Scientist: A phenylalanine on a loop marks one edge of this site on an endonuclease protein from the Rhizobium/Agrobacterium group. The binder is a helical miniprotein of 93 residues.

Target sequence: MTGFVYMMSDKPRGVIYTGVTSDLHGRIWEHRNEIHKGFTQKYRAKNLVWFENHPNIVLAIQREKSLKRYMREWKIKLIEELNPTWIDLYERIDEIENVYRPHPNTREWNDYN

Starting binder: SKEEERIRKRLFIRLVNTASELFDVIEEMTEYYNNGEEIPEEMIKYFRRLVKRFKKLIEILKKSPEYLYLKKHFDAVLKFIKYAEEEVLAKYN

Here is the predicted structure of the unmutated complex.
């Protein structure tokens, strides 16, 4: 089952929410429509500013855990490499390809499992 | 059947999303806790709704191939829930 790691924000260099899902369109729709209304300013983060395609959900989960430990500036760097102006990518999900490719000779995800 | 498989996969997507939301809300509650701040009541209510949903989805999916494939991940979420209930939310019980 395919997996996606994604980042949401409210404005350029604003709050950054990192998440993982197996259904990117459905999950971002939920964020945009406040389906899981809660508690924090991160629910104001309705713009999909970055995402990464993974061949399966296990790899996406491992990557998401790694990205959540990144310093804020490293997350900003990832976002700006793909999306320098922090535009909302929601309507362009099917037009964008950002496939995560682990180094061929590493067992990056195997150490997690 | 194909209908049963479709329903099972849809519920599995909800389980993965709920797990992600649980990690997020527990980390945020833990931040309030570590700073000596009161945890917002709405956040605690949201956390408890997520726990109920998560456990219900697990009961439905626990024998499915999709659940078993990610069991270690869901077990880690259950441990994190227990930590939140017993330590972070101790004074709110």
């Amino acid at each position: 089952m395919t997996g996606f790691v994604y980042m949401m924000s409210d404005k350029p260099r604003g709050v950054i929410y990192t998440g993982v899902t197996s259904d990117l369109h459905g999950r971002i729709w939920e964020h945009r429509n406040e389906i899981h209304k809660g508690f924090t300013q991160k629910y104001r983060a309705k713009n999909l500013v970055w995402f990464e395609n993974h061949p399966n959900i296990v790899l996406a989960i491992q990557r998401e855990k790694s990205l959540k430990r990144y310093m804020r500036e490293w997350k900003i760097k990832l976002i700006e490499e793909l999306n320098p102006t922090w535009i909302d990518l929601y309507e362009r999900i099917d037009e964008i390809e950002n496939v995560y490719r682990p180094h061929p000779n590493t067992r990056e995800w195997n150490d997690y499992n | 059947s194909k209908e049963e498989e479709r329903i099972r996969k849809r519920l599995f997507i909800r389980l993965v999303n709920t797990a992600s939301e649980l990690f997020d809300v527990i980390e945020e509650m833990t931040e309030y806790y570590n700073n000596g701040e009161e945890i917002p009541e709405e956040m605690i209510k949201y956390f408890r709704r997520l726990v109920k949903r998560f456990k219900k989805l697990i009961e439905i999916l626990k024998k499915s191939p999709e659940y078993l494939y990610l069991k270690k991940h869901f077990d880690a979420v259950l441990k994190f829930i227990k930590y939140a209930e017993e330590e972070v939310l101790a004074k709110y019980n």

How do they fit together?

Colleague: Binder helix 1 runs across the site, from target M1 past R27 and Y17 to that phenylalanine, F39. Helix 2 meets the same loop, and helix 3 lies against target I57, V58 and I61. These structures and binding effects are all model predictions, so experiments might show something different.

Scientist: The first candidate is S20D, in helix 1, where the serine only grazes target Y17 and V20. What happens?

Colleague: Computed binding goes down sharply, and no reliable bound arrangement emerges. The spot may be too tight for anything much larger than serine, and burying a charge would add to the cost.

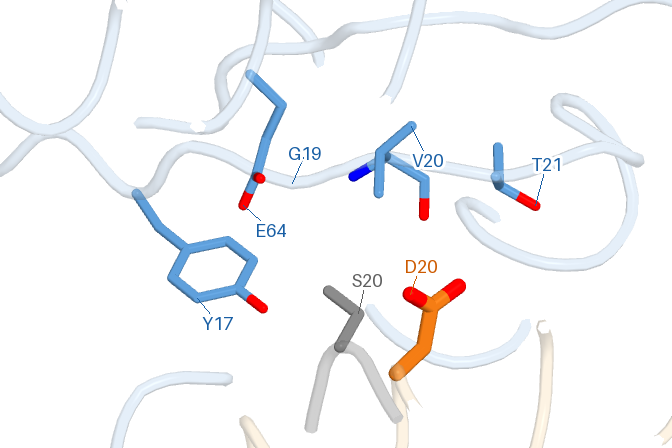
Binder S20D near target Y17, V20 and T21, with the old side chain gray, the new one orange and target residues blue. Throughout, dashed lines are the polar contacts of just the one model drawn; only those that persist from model to model count as bonds in the text.

Scientist: What about E21R? This helix 1 glutamate forms a salt bridge with target R27, touches H36 and lies near the like-charged E30.

Colleague: It ranks far worse, and the binder's placement becomes uncertain. Reversing the charge probably turns attraction to target R27 into repulsion.

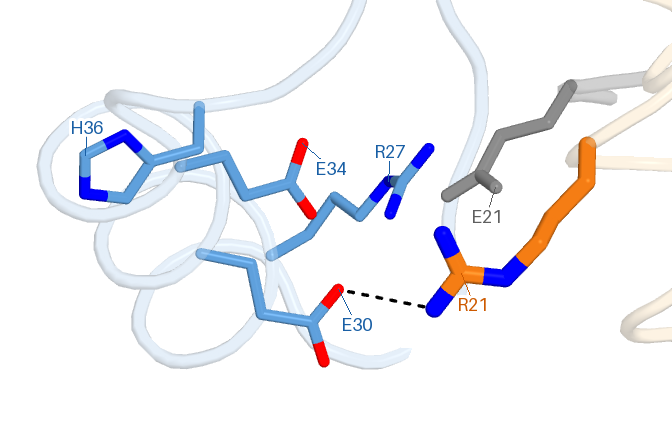
Binder E21R beside target R27, E30 and H36.

Scientist: In helix 2, E42D shortens a glutamate that just brushes target G38.

Colleague: Predicted affinity is essentially unchanged, so the start remains the running best. The aspartate grazes target K37, while target K42 trades its salt bridge with binder E28 for ones with E21 and D24. Either acid seems acceptable at this peripheral position.

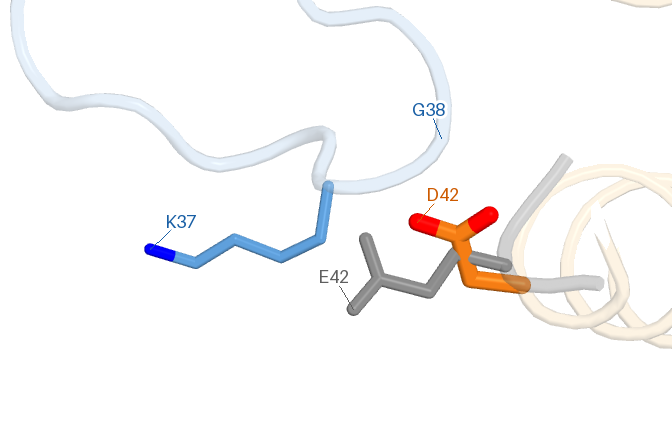
Binder E42D with target K37 and G38.

Scientist: Y69E replaces a helix 3 tyrosine that rests against target V58. How does it compare?

Colleague: Predicted affinity increases greatly, and this becomes the running best. The glutamate still lies against V58. Elsewhere, binder I13 gains contact with target M1, and binder E28 loses its contacts with target F39 and K42. These shifts don't readily explain so large a gain.

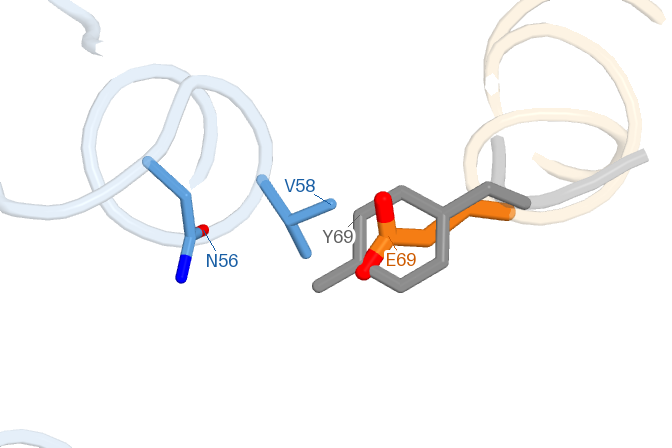
Binder Y69E next to target N56 and V58.

Scientist: With Y69E carried forward, what does L70F do next door? The leucine nestles against target I57, V58 and I61.

Colleague: The change is computed to be strongly unfavorable, leaving no trustworthy model of the complex. Phenylalanine is hydrophobic too, so shape is the likely problem: its broad, rigid ring may not fit among those branched side chains.

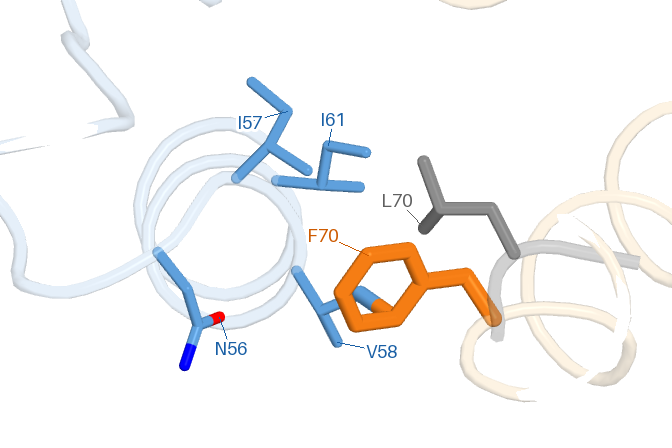
Binder L70F facing target I57, V58 and I61.

Scientist: Back in helix 1, I13W swaps out the isoleucine that contacts target M1 and D23.

Colleague: That candidate ranks far below the running best. Its position on the target is unresolved, so I can only infer that tryptophan is too bulky for the space isoleucine fills.

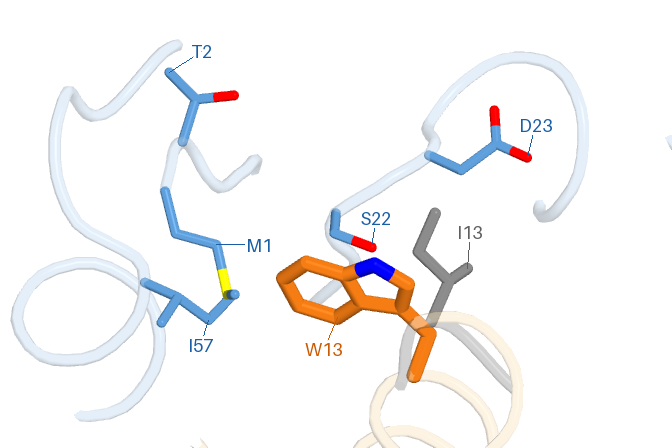
Binder I13W among target M1, S22, D23 and I57.

Scientist: E21Q keeps the length of the glutamate that lies along target R27 and pairs with its charge. What is the result?

Colleague: Predicted affinity decreases steeply, with no dependable binding geometry. An amide can hydrogen bond but cannot form a salt bridge, which suggests that the negative charge matters here.

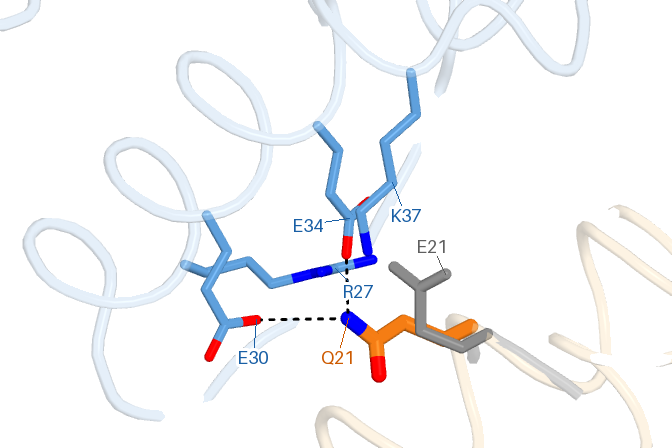
Binder E21Q near target R27, E30 and K37.

Scientist: And D24L? In the running best, this helix 1 aspartate sits against target Y17 and hydrogen bonds to both Y17 and Y43.

Colleague: Computed binding goes down a long way. Leucine touches target Y43 but makes neither hydrogen bond, and binder E21 no longer lies snugly against target R27. A nonpolar contact apparently cannot replace a polar partner for the tyrosine hydroxyls.

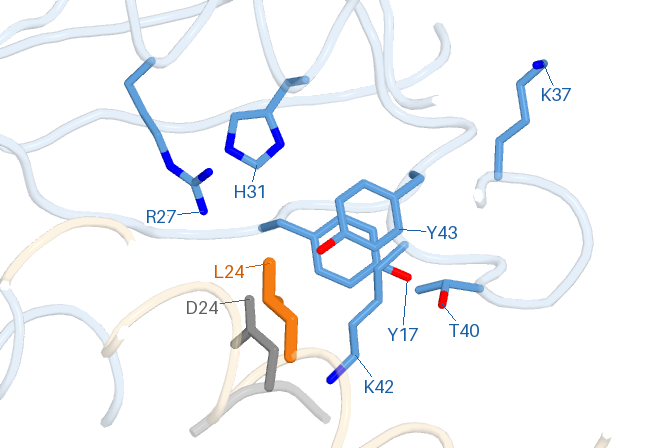
Binder D24L with target Y17, R27, K42 and Y43.

Scientist: H73Y changes a helix 3 histidine that leans on target I61. How does that fare?

Colleague: It ranks worse. Tyrosine meets I61 as well, so the contacts offer no clear reason, though the larger ring may fit less comfortably.

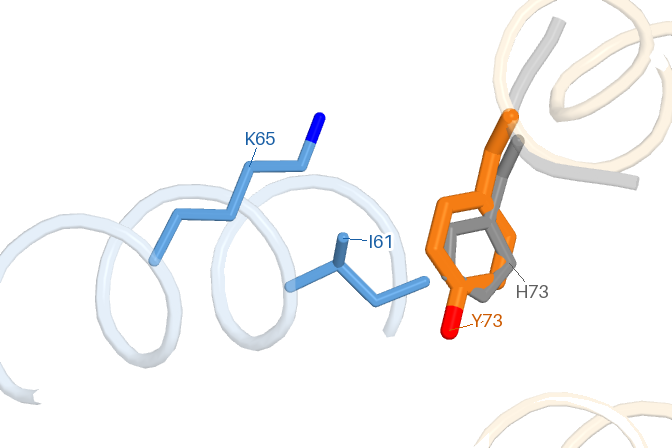
Binder H73Y beside target I61 and K65.

Scientist: I13Q puts a polar side chain where isoleucine touches target M1 and D23.

Colleague: This is predicted to diminish binding greatly. Glutamine keeps the contact with D23 but loses M1. Taken with the tryptophan result, that points to a need for a hydrophobic side chain of moderate size.

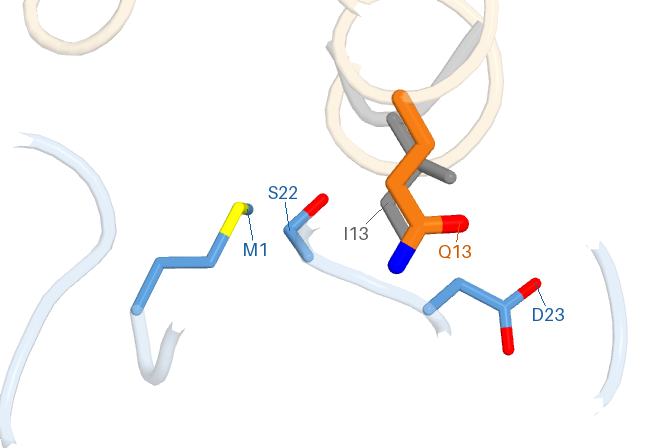
Binder I13Q near target M1, S22 and D23.

Scientist: What of S20W? In the running best, the serine makes only glancing contact with target V20 and R27.

Colleague: Predicted affinity decreases sharply, and the binder cannot be placed with confidence. Aspartate and tryptophan differ widely in chemistry, but both are larger than serine, so crowding is a plausible common cause. A residue with little contact may still need to be small.

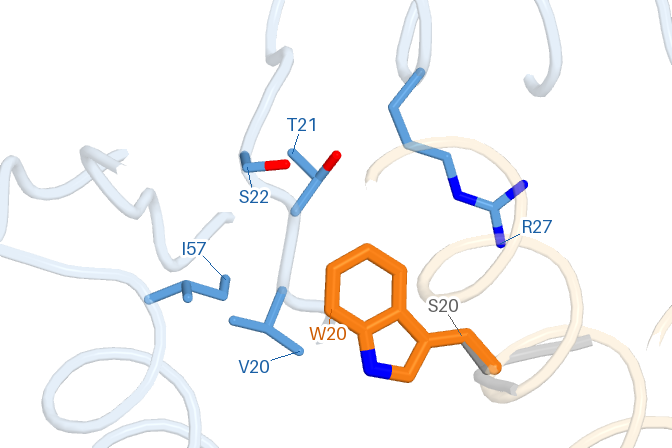
Binder S20W, laid onto the earlier design's pose, with target V20, T21 and R27.

Scientist: M43L alters the helix 2 methionine that lies against target F39. What follows?

Colleague: Computed binding goes down. Leucine still reaches F39, and binder P40 now touches it too, so the contacts alone don't account for the drop. Perhaps the flexible, unbranched methionine molds to the ring better.

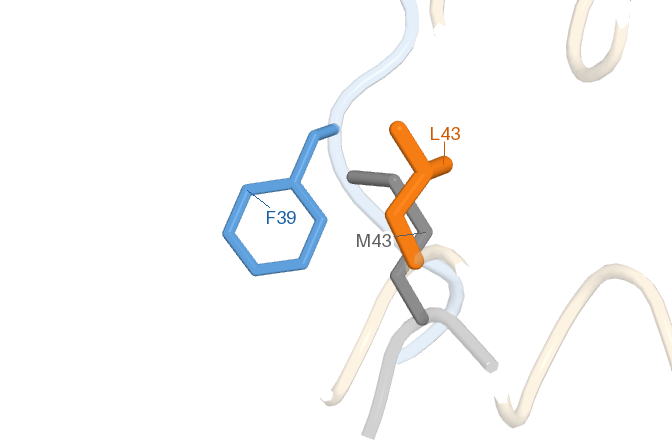
Binder M43L next to target F39.

Scientist: E21W puts an aromatic ring in place of the glutamate paired with target R27.

Colleague: It is computed to be highly unfavorable, and no convincing complex forms in the model. Like arginine and glutamine, tryptophan removes the negative charge, the likely shared problem. Its bulk may also interfere.

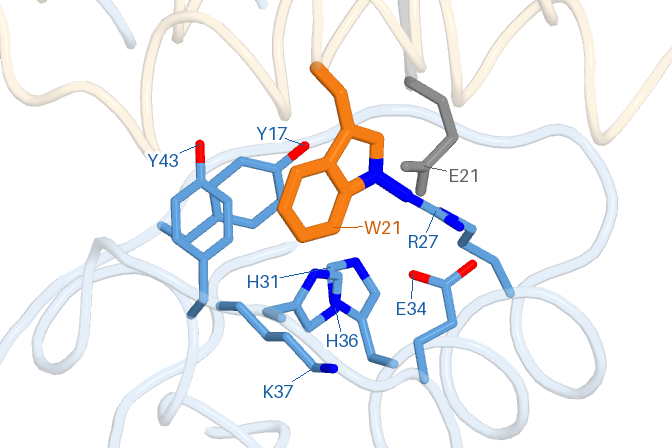
Binder E21W among target Y17, R27, H36 and Y43.

Scientist: Farther along helix 1, how does E28Q do? The glutamate currently rests on T40 in the target's loop.

Colleague: The candidate ranks worse. Glutamine only skims target F39 and T40. The acid may help hold this end of the helix near the loop and the positive target K42, although it has no salt bridge there in the running best.

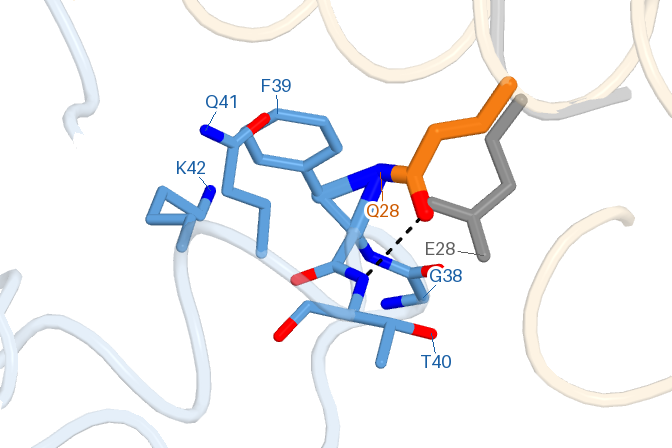
Binder E28Q by target F39, T40 and K42.

Scientist: And E28L, which makes that same neighbor of target T40 nonpolar?

Colleague: Predicted affinity decreases by a wide margin, and the bound arrangement is too uncertain to read. Glutamine gives up the charge, while leucine also gives up side-chain hydrogen bonding, which may explain its heavier penalty.

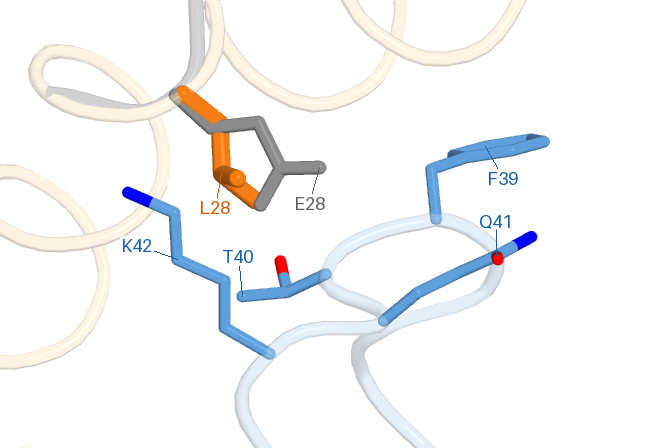
Binder E28L, laid onto the earlier design's pose, with target F39, T40, Q41 and K42.

Scientist: E21D takes one carbon out of the glutamate that lies along target R27 and forms a salt bridge with it. How does it rank?

Colleague: It ranks better and becomes the running best. Aspartate forms salt bridges with both target R27 and K42, and binder E28 gains a hydrogen bond to the backbone of target T40. The shorter side chain probably positions the charge better between the two basic residues.

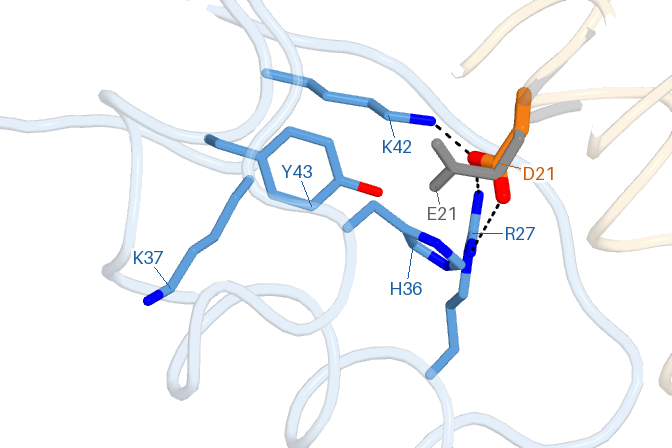
Binder D21 replacing E21 (E21D), near target R27, K42 and Y43.

Scientist: Which design comes out best overall?

Colleague: The one carrying Y69E and E21D, whose computed binding is far above that of the start.

Final binder: SKEEERIRKRLFIRLVNTASDLFDVIEEMTEYYNNGEEIPEEMIKYFRRLVKRFKKLIEILKKSPEYLELKKHFDAVLKFIKYAEEEVLAKYN

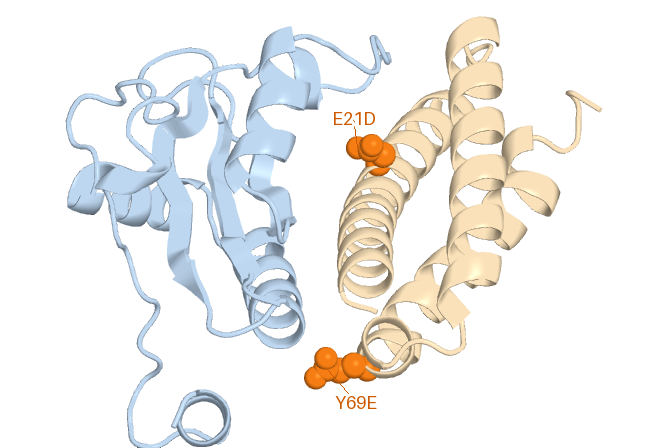
The whole final complex, with the target pale blue, the binder pale orange and the side chains changed by E21D and Y69E as orange spheres.

Scientist: So what does this target want from a binder?

Colleague: The predictions favor a row of acids along helix 1: D21 pairing with target R27 and K42, D24 engaging target Y17 and K42, and E28 reaching the backbone of target T40. Earlier in that helix, they favor a small residue at 20 and a medium-sized hydrophobic one at 13. Binder K9, F12, V16, N17 and Y46 also contact the target, but no candidate tests them.

On the flanks, the preferred binder residues are M43 against target F39, L70 on the patch of target I57, V58 and I61, and H73 beside I61. Glutamate is strongly preferred to tyrosine at binder position 69, for unclear reasons, while position 42 accepts either acid.

For predicted binding, the things to avoid are removing the binder's negative charge at 21, 24 or 28, enlarging 20, making 13 polar, replacing methionine with leucine at 43, and putting larger aromatic side chains at 13, 70 or 73.